Substitutions in an antibody Fv designed against a cystatin domain

The target, a cystatin domain-containing protein from Fistulifera solaris: MVGGFSEIEKPEENPMLQGVTEYVQTQLPLQNQRYSFDSKKASELHLRVVQSFQQVVAGMNYRILYAVENTEGKLKGAFKVQVYDRFGDVSVTTWDDEVSVSEVSNILAGQSKLSSTDFKG

The starting Fv: VH: QVQLVQSGPEVKKPGASVKVSCKASGYNFLRHYISWVRQAPGQGLEWLGWINPFQGMTNYAQKFQGRVTMTTDTSTSTASMELRSLRSDDTAVYYCARLSRAFTPVPGRSSSAFFDPWGQGTLVTVSS VL: DIQMTQSPVSLSASVGDRVTITCRASQSIDDRLNWYQQKPGRAPKLLIYYADILHTGGPSRFSGRGSETEFSLTISSLQPEDFATYYCQQYYDLPFTFGQGTKLEIK

A model of the two together, with the target as the first chain:
Amino acid sequence: MVGGFSEIEKPEENPMLQGVTEYVQTQLPLQNQRYSFDSKKASELHLRVVQSFQQVVAGMNYRILYAVENTEGKLKGAFKVQVYDRFGDVSVTTWDDEVSVSEVSNILAGQSKLSSTDFKG
Amino acid sequence: QVQLVQSGPEVKKPGASVKVSCKASGYNFLRHYISWVRQAPGQGLEWLGWINPFQGMTNYAQKFQGRVTMTTDTSTSTASMELRSLRSDDTAVYYCARLSRAFTPVPGRSSSAFFDPWGQGTLVTVSS
Amino acid sequence: DIQMTQSPVSLSASVGDRVTITCRASQSIDDRLNWYQQKPGRAPKLLIYYADILHTGGPSRFSGRGSETEFSLTISSLQPEDFATYYCQQYYDLPFTFGQGTKLEIK
């Protein structure tokens, strides 16, 4: 086994993930059907990185669990992505909406954690 | 305003080493790779490699592997490139450049990547 | 490595002329192509990114087109400040590579 995923500590403080998150934010109303239905309301949603993994390739693969919050900080949804960052040439390779708000709340409360194999690759 | 300011010109003999520095300002230094690109007199542009200031990860072009070392000092927002075992054909202007990105709101289109800004360049002359 | 071949290597033209410079990649790079302008004694300056998007503040007389292996930069009406060397650059794969340059000179 070569080039596995390793967990990113303090993913909310990672400047590379901050850049990736800005990109995902622009794509969310355009490509994620769950949040594309009302594009104006999608601009009122913010992404919070809950957990993330990275894999060194020619660039970086990220597996990211996002919480979707409104402007008041309320959890409105959650999803997983795999993102390929080819040194600033960023694309989402997989969207996975099979994550509930309660699952994210459990992770934030320290009651559970994902592993890198919980992502669709 | 975003700026990259490089150290001054260098004159070296074959076999020596040179270290060129690049001080960044006006942006979050940890958010962007710094690339090094050189240009021999009257010639085109050649990418040497880059460094990720956040993690210290580097990628060097194969031609320079083993001769080049790139480092950063995050406390001073400074990138440095050292080229060892200099030869006369290493005479060139050496540029640092920030790897930047821009987003387009087109479904499925990746973000873009380009060099902006560039430093002013550092002439390194290697002569016996 | 992905080789980028520009043509012509040099070009003489008059103010007001329409000029087209081409760039060919040795393999498909989708549309991951940038154009830079460089004046003597100066650093290169980004002109066009993503094959066809004019960088902020660039003159509208510049346009880019192409995809996969064939790309071009067009200046619709050449101005005195456009005499420079132009470089294409791919960012599809490492190492990043540049075309050899096209020097645009006053006729």

The site had two parts: a helical stretch of the target running from Pro15 to Leu30, and a turn between strands, where Phe87 and Gly88 were flanked by Arg86 and Asp89. VH CDR-H1 and CDR-H2 met both Pro15 and Phe87, the long CDR-H3 spanned helix and turn, and VL approached the turn. Numbering is sequential along each chain, not by an antibody convention, and residues without a VH or VL label are the target's.

All structures and binding changes here were computed from models of each variant's interface, and none was measured. Each trial was made on the parent, the best design up to that point.

1. Carrying VH N28T, the Fv was predicted to bind about as readily as before. Neither asparagine nor threonine made a lasting contact with the target from this CDR-H1 position. Exchanging one small polar side chain for another presumably left the interface undisturbed, and the starting design remained the parent.

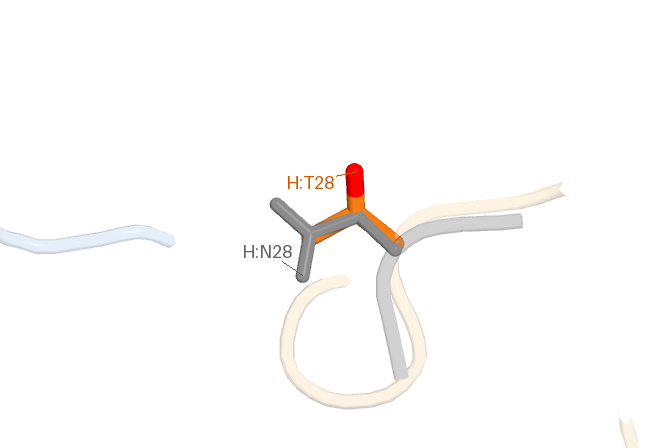
VH N28T, with no target residue near enough to draw; in the close-ups the old side chain is gray, the new one orange and target residues blue. In every panel, a dashed line is a polar contact in that particular model; only those that persist from model to model count as bonds in the text.

2. With VH A113I in place, the Fv outperformed the parent in predicted binding. The CDR-H3 alanine had rested against Gly88, and isoleucine kept that contact while extending to Asp89. Glycine leaves the backbone of a turn exposed, so a larger nonpolar group probably covered that surface more fully. VH Leu99 lost touch with Phe87, but the balance was favorable and this variant became the parent.

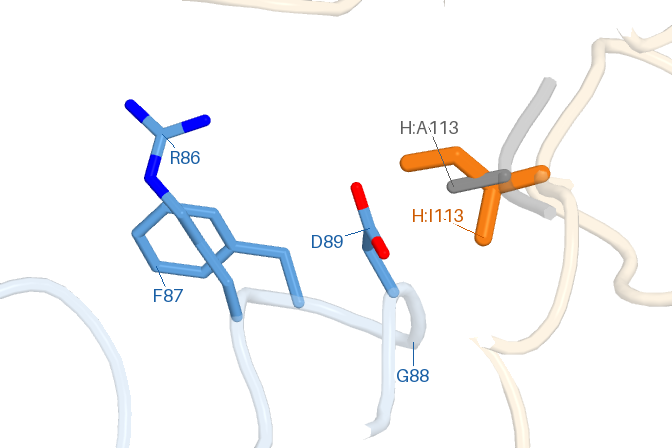
VH A113I beside target Arg86, Phe87, Gly88 and Asp89.

3. I'd call VL Y91E a loss for predicted binding. The tyrosine, in CDR-L3, had lain against Asp89, and glutamate replaced that packing with a negative charge close to the target's own carboxylate. Repulsion between the two acids was the likely cost, perhaps along with the missing ring. The tyrosine stayed.

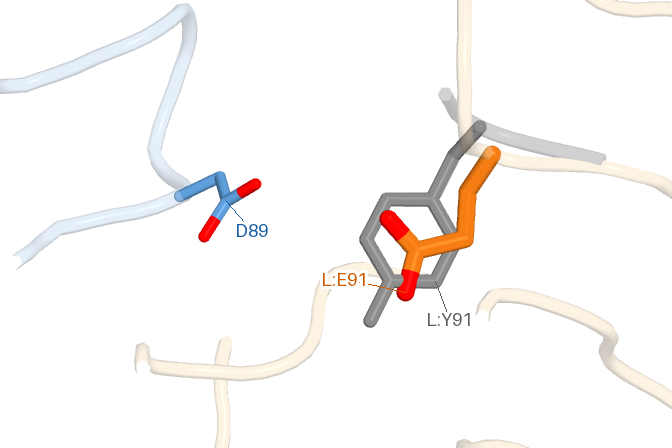
VL Y91E beside target Asp89.

4. The bottom line on VH P105L was poorer predicted binding. This CDR-H3 proline had only grazed Leu30 on the helix. Leucine made proper contact with it, and the backbone of VH Thr104 gained a hydrogen bond to Gln27, so the contacts did not account for the decline. Proline restricts the backbone, and its value here may have been in shaping the loop. The substitution was dropped.

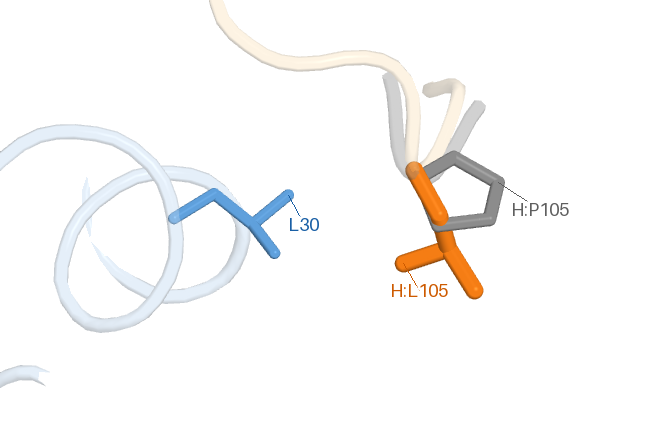
VH P105L beside target Leu30.

5. Given VH S110R, the Fv was expected to bind less readily. The CDR-H3 serine had hydrogen-bonded to Asp89 and sat against Ser91. Arginine formed a salt bridge with Asp89, bonded to its backbone, and added a hydrogen bond to Ser91, which all looked attractive. However, VH Ile113 lost its contact with Asp89. My guess is that the long side chain disturbed a fit that suited serine, and that the new bonds did not repay this. The parent was kept.

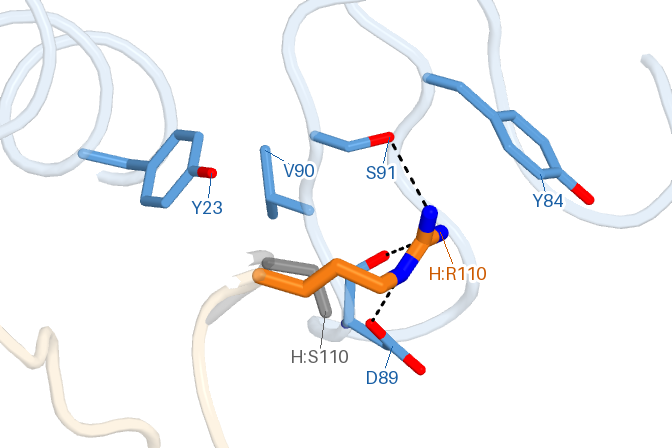
VH S110R with target Tyr23, Tyr84, Asp89, Val90 and Ser91.

6. With VH Y33L in place, predicted binding fell far below the parent's. Both tyrosine and leucine contacted Phe87 from this CDR-H1 position, and in the variant VH Leu99 and VH Ile113 also reached that ring. Nothing in the tally of partners explained so large a loss. A flat aromatic side chain may simply have matched the phenylalanine better than a cluster of branched aliphatic ones. Tyrosine was retained.

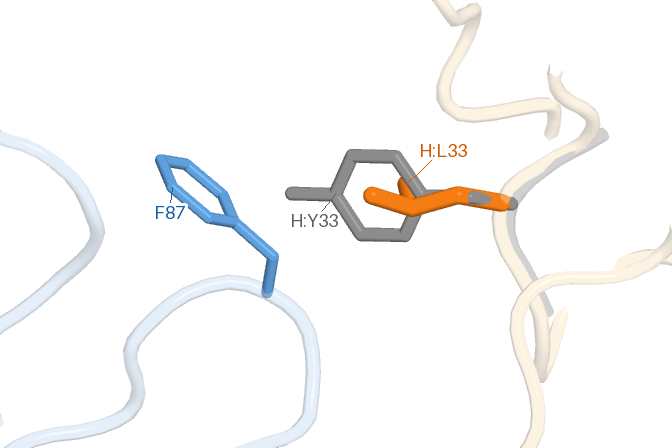
VH Y33L beside target Phe87.

7. I'd count VH R31L as a heavy loss for predicted binding. In the parent this CDR-H1 arginine lay along Pro15 and Gln18 and ended in a salt bridge with Glu22. The leucine variant could not be placed reliably on the target, so its contacts were unknown. Leucine has neither the reach nor the charge to pair with Glu22, which suggested that the arginine anchored this end of the helix. It stayed in the design.

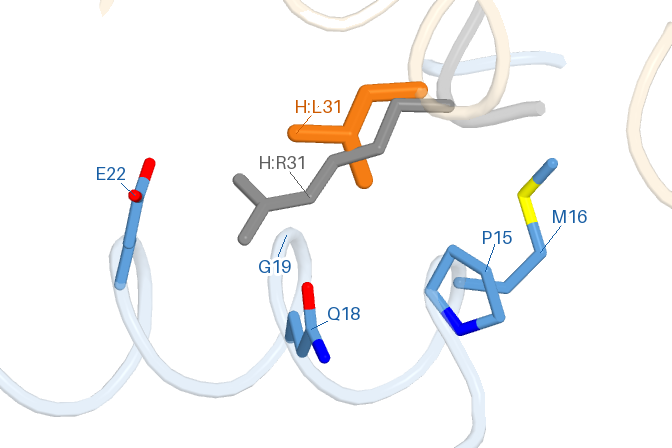
VH R31L with target Pro15, Met16, Gln18, Gly19 and Glu22.

8. For VL D93Q, the computed result was weaker binding. The CDR-L3 aspartate had formed a salt bridge with Arg86, whereas glutamine only brushed that residue. An amide can still hydrogen-bond, but it offers no charge to a guanidinium group, and the missing ion pair was the most plausible cause. The parent was unchanged.

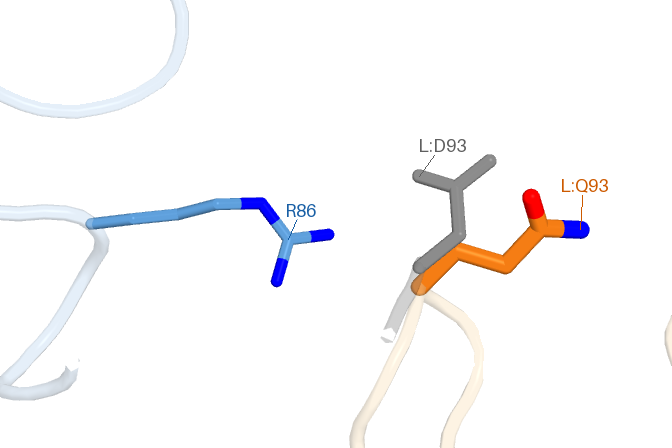
VL D93Q beside target Arg86.

9. Carrying VL Y91R, the Fv was predicted to bind more readily. Arginine turned the tyrosine's packing against Asp89 into a salt bridge. Together with trial 3, this gave a clear order at one position: positive ahead of neutral, and neutral ahead of negative. The charge of Asp89 therefore seemed to govern the preference more than any need for a ring. This variant, which also carried VH A113I, became the parent.

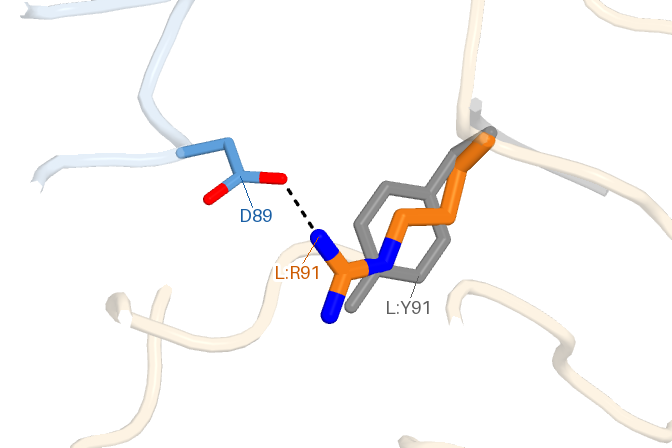
VL Y91R beside target Asp89.

10. With VH G108D in place, the Fv badly underperformed the parent in predicted binding. The glycine, in the middle of CDR-H3, had made a backbone hydrogen bond to Gln27, while aspartate held no persistent contact with the target. Glycine can adopt backbone angles that are costly for other residues, so adding a side chain may have bent the loop away from the helix. The substitution was not kept.

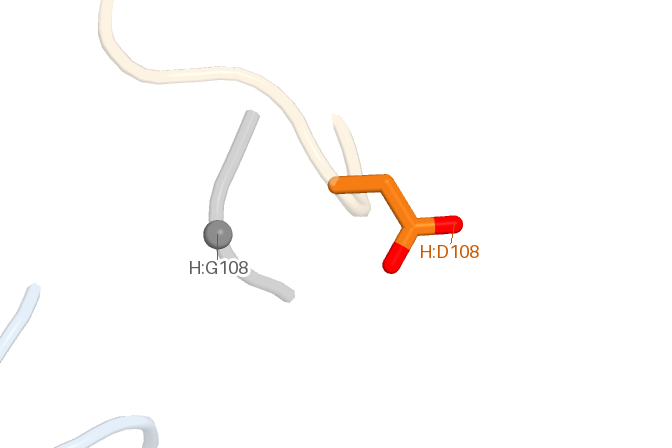
VH G108D, with the old binder overlaid on the new pose and no target residue near enough to draw.

11. I'd call VH S111D a major setback for predicted binding. This CDR-H3 serine tied the two parts of the site together. It nestled against Tyr23 on the helix, hydrogen-bonded to the backbone of Gly88 and Val90, and paired its own backbone with that of Val90. No trustworthy model of the complex emerged with aspartate. A carboxylate cannot donate hydrogen bonds as a hydroxyl does, and it was probably ill suited to so confined a spot near Asp89. Serine stayed.

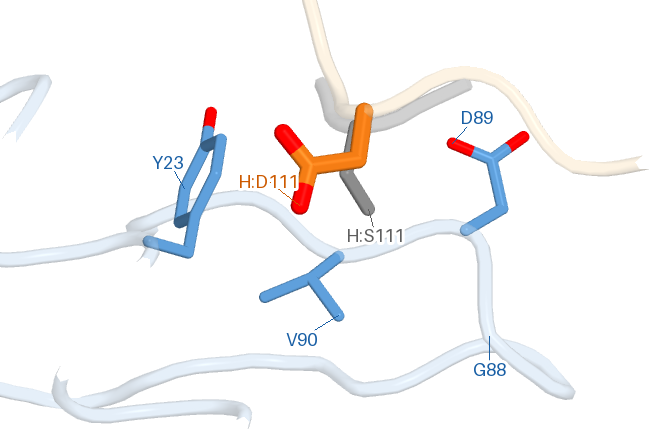
VH S111D with target Tyr23, Gly88, Asp89 and Val90.

12. The bottom line on VH P107H was much poorer predicted binding. The CDR-H3 proline had sat against Leu30, which histidine scarcely reached. The damage also spread along the loop, as VH Gly108 lost its hydrogen bond to Gln27 and VH Ser110 came away from Ser91. The larger, more polar ring seemed both a poor partner for leucine and a disturbance to its neighbors. The parent stood.

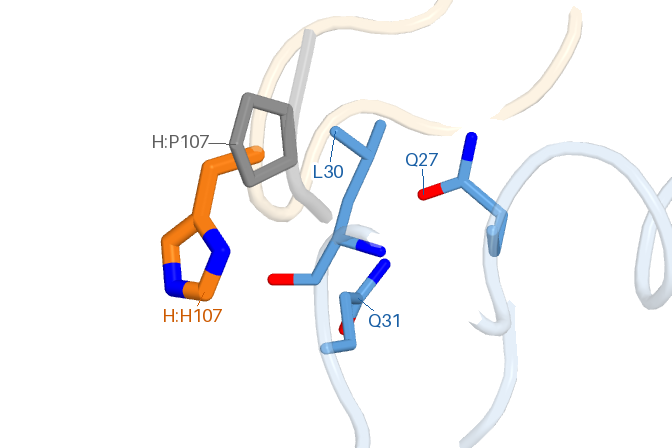
VH P107H with target Gln27, Leu30 and Gln31.

13. Given VH G108L, the Fv was expected to bind less readily. Leucine stayed in marginal contact with Gln27, but the glycine's backbone hydrogen bond was gone. The decline was smaller than with aspartate in trial 10. Since a charged and a nonpolar side chain both lost the same bond, the common problem was probably having a side chain at all. Glycine was retained.

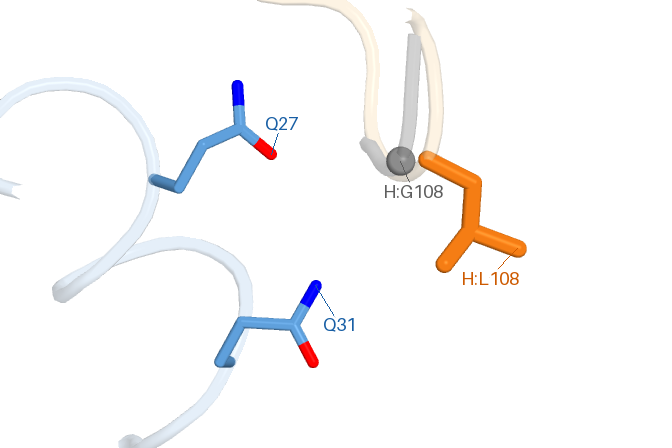
VH G108L with target Gln27 and Gln31.

14. With VH P107G in place, the Fv trailed the parent in predicted binding, though by less than the histidine variant had. Glycine only skimmed Gln27 and Leu30, giving up the proline's packing against Leu30. With both a larger and a smaller residue doing worse, I read this position as favoring proline's compact nonpolar ring, and perhaps its stiff backbone too. Proline stayed.

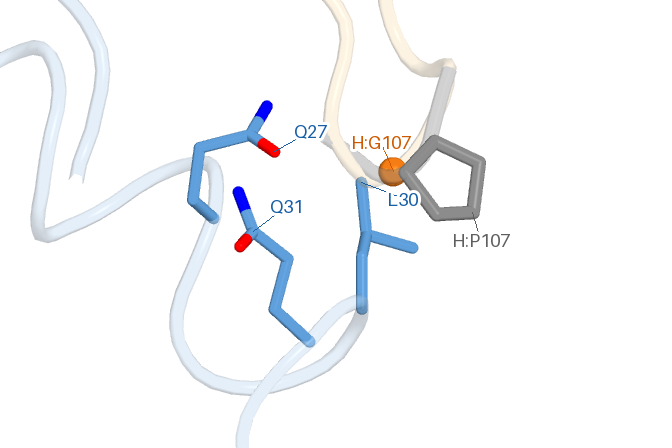
VH P107G with target Gln27, Leu30 and Gln31.

15. I'd count VH F54M as a large loss for predicted binding. Methionine touched the same residues as the CDR-H2 phenylalanine, namely Asn14, Pro15 and Met16, and VH Leu99 regained contact with Phe87. The contacts thus left the result unexplained. Aromatic rings often stack well on proline, and a flexible thioether may have been a weak stand-in at Pro15. The substitution was discarded.

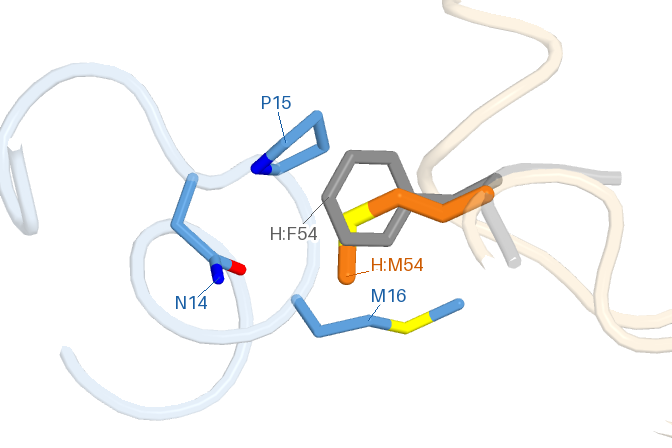
VH F54M with target Asn14, Pro15 and Met16.

16. For VH I113K, the computed result was far weaker binding. Isoleucine had covered Gly88 and Asp89. Lysine settled against neither and formed no salt bridge, and VH Arg101 also lost its contact with Gly88. Taken with the gain over alanine in trial 2, this suggested that the position called for nonpolar bulk, even with an acid nearby. Isoleucine remained in the parent.

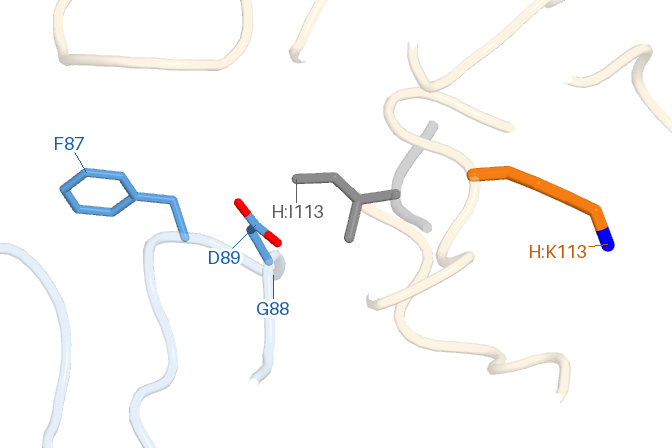
VH I113K with target Phe87, Gly88 and Asp89.

17. Carrying VL Y92K, the Fv was predicted to bind more readily. This CDR-L3 position hydrogen-bonded to Arg86 through its backbone both before and after, and the lysine side chain found no partner on the target. The contacts gave no reason for the gain. An effect on loop shape or on longer-range electrostatics was possible, but remained conjecture. The substitution was kept.

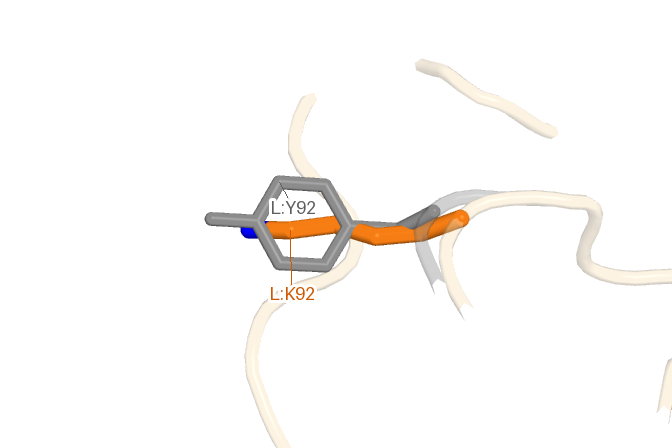
VL Y92K, with no target residue near enough to draw.

The best design combined VH A113I, VL Y91R and VL Y92K. Its predicted binding was far better than that of the starting Fv, and its interface was modelled with confidence.

The final Fv: VH: QVQLVQSGPEVKKPGASVKVSCKASGYNFLRHYISWVRQAPGQGLEWLGWINPFQGMTNYAQKFQGRVTMTTDTSTSTASMELRSLRSDDTAVYYCARLSRAFTPVPGRSSSIFFDPWGQGTLVTVSS VL: DIQMTQSPVSLSASVGDRVTITCRASQSIDDRLNWYQQKPGRAPKLLIYYADILHTGGPSRFSGRGSETEFSLTISSLQPEDFATYYCQQRKDLPFTFGQGTKLEIK

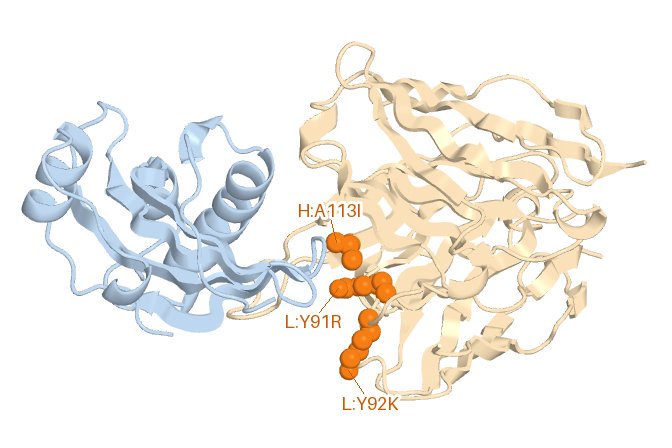
The final complex, with the target pale blue, the Fv pale orange and the side chains that differ from the start as orange spheres.

Along the target's helix, the predictions favored an aromatic ring at VH 54 over Pro15 and an arginine at VH 31 reaching Glu22. Further along, they favored the CDR-H3 residues already present: VH Pro105, VH Pro107 against Leu30, and VH Gly108 with its backbone bonded to Gln27. VH Phe103 lay across Glu22, Tyr23 and Thr26, but was never varied.

At the turn, the predictions favored an aromatic at VH 33 against Phe87, a branched nonpolar side chain at VH 113 over Gly88 and Asp89, and small hydroxyl-bearing residues at VH 110 and VH 111 for hydrogen bonding. Complementary charge was best supplied from CDR-L3, with arginine at VL 91 facing Asp89 and aspartate at VL 93 facing Arg86. Lysine was preferred to tyrosine at VL 92 for no evident reason.

The changes to avoid, on these predictions, were acids near Asp89, removal of the salt bridges to Glu22 or Arg86, nonaromatic replacements for the rings at VH 33 and VH 54, and changes to the prolines and glycine of CDR-H3. Positive charge near Asp89 also needed the right position, since it helped at VL 91 but hurt at VH 110 and VH 113.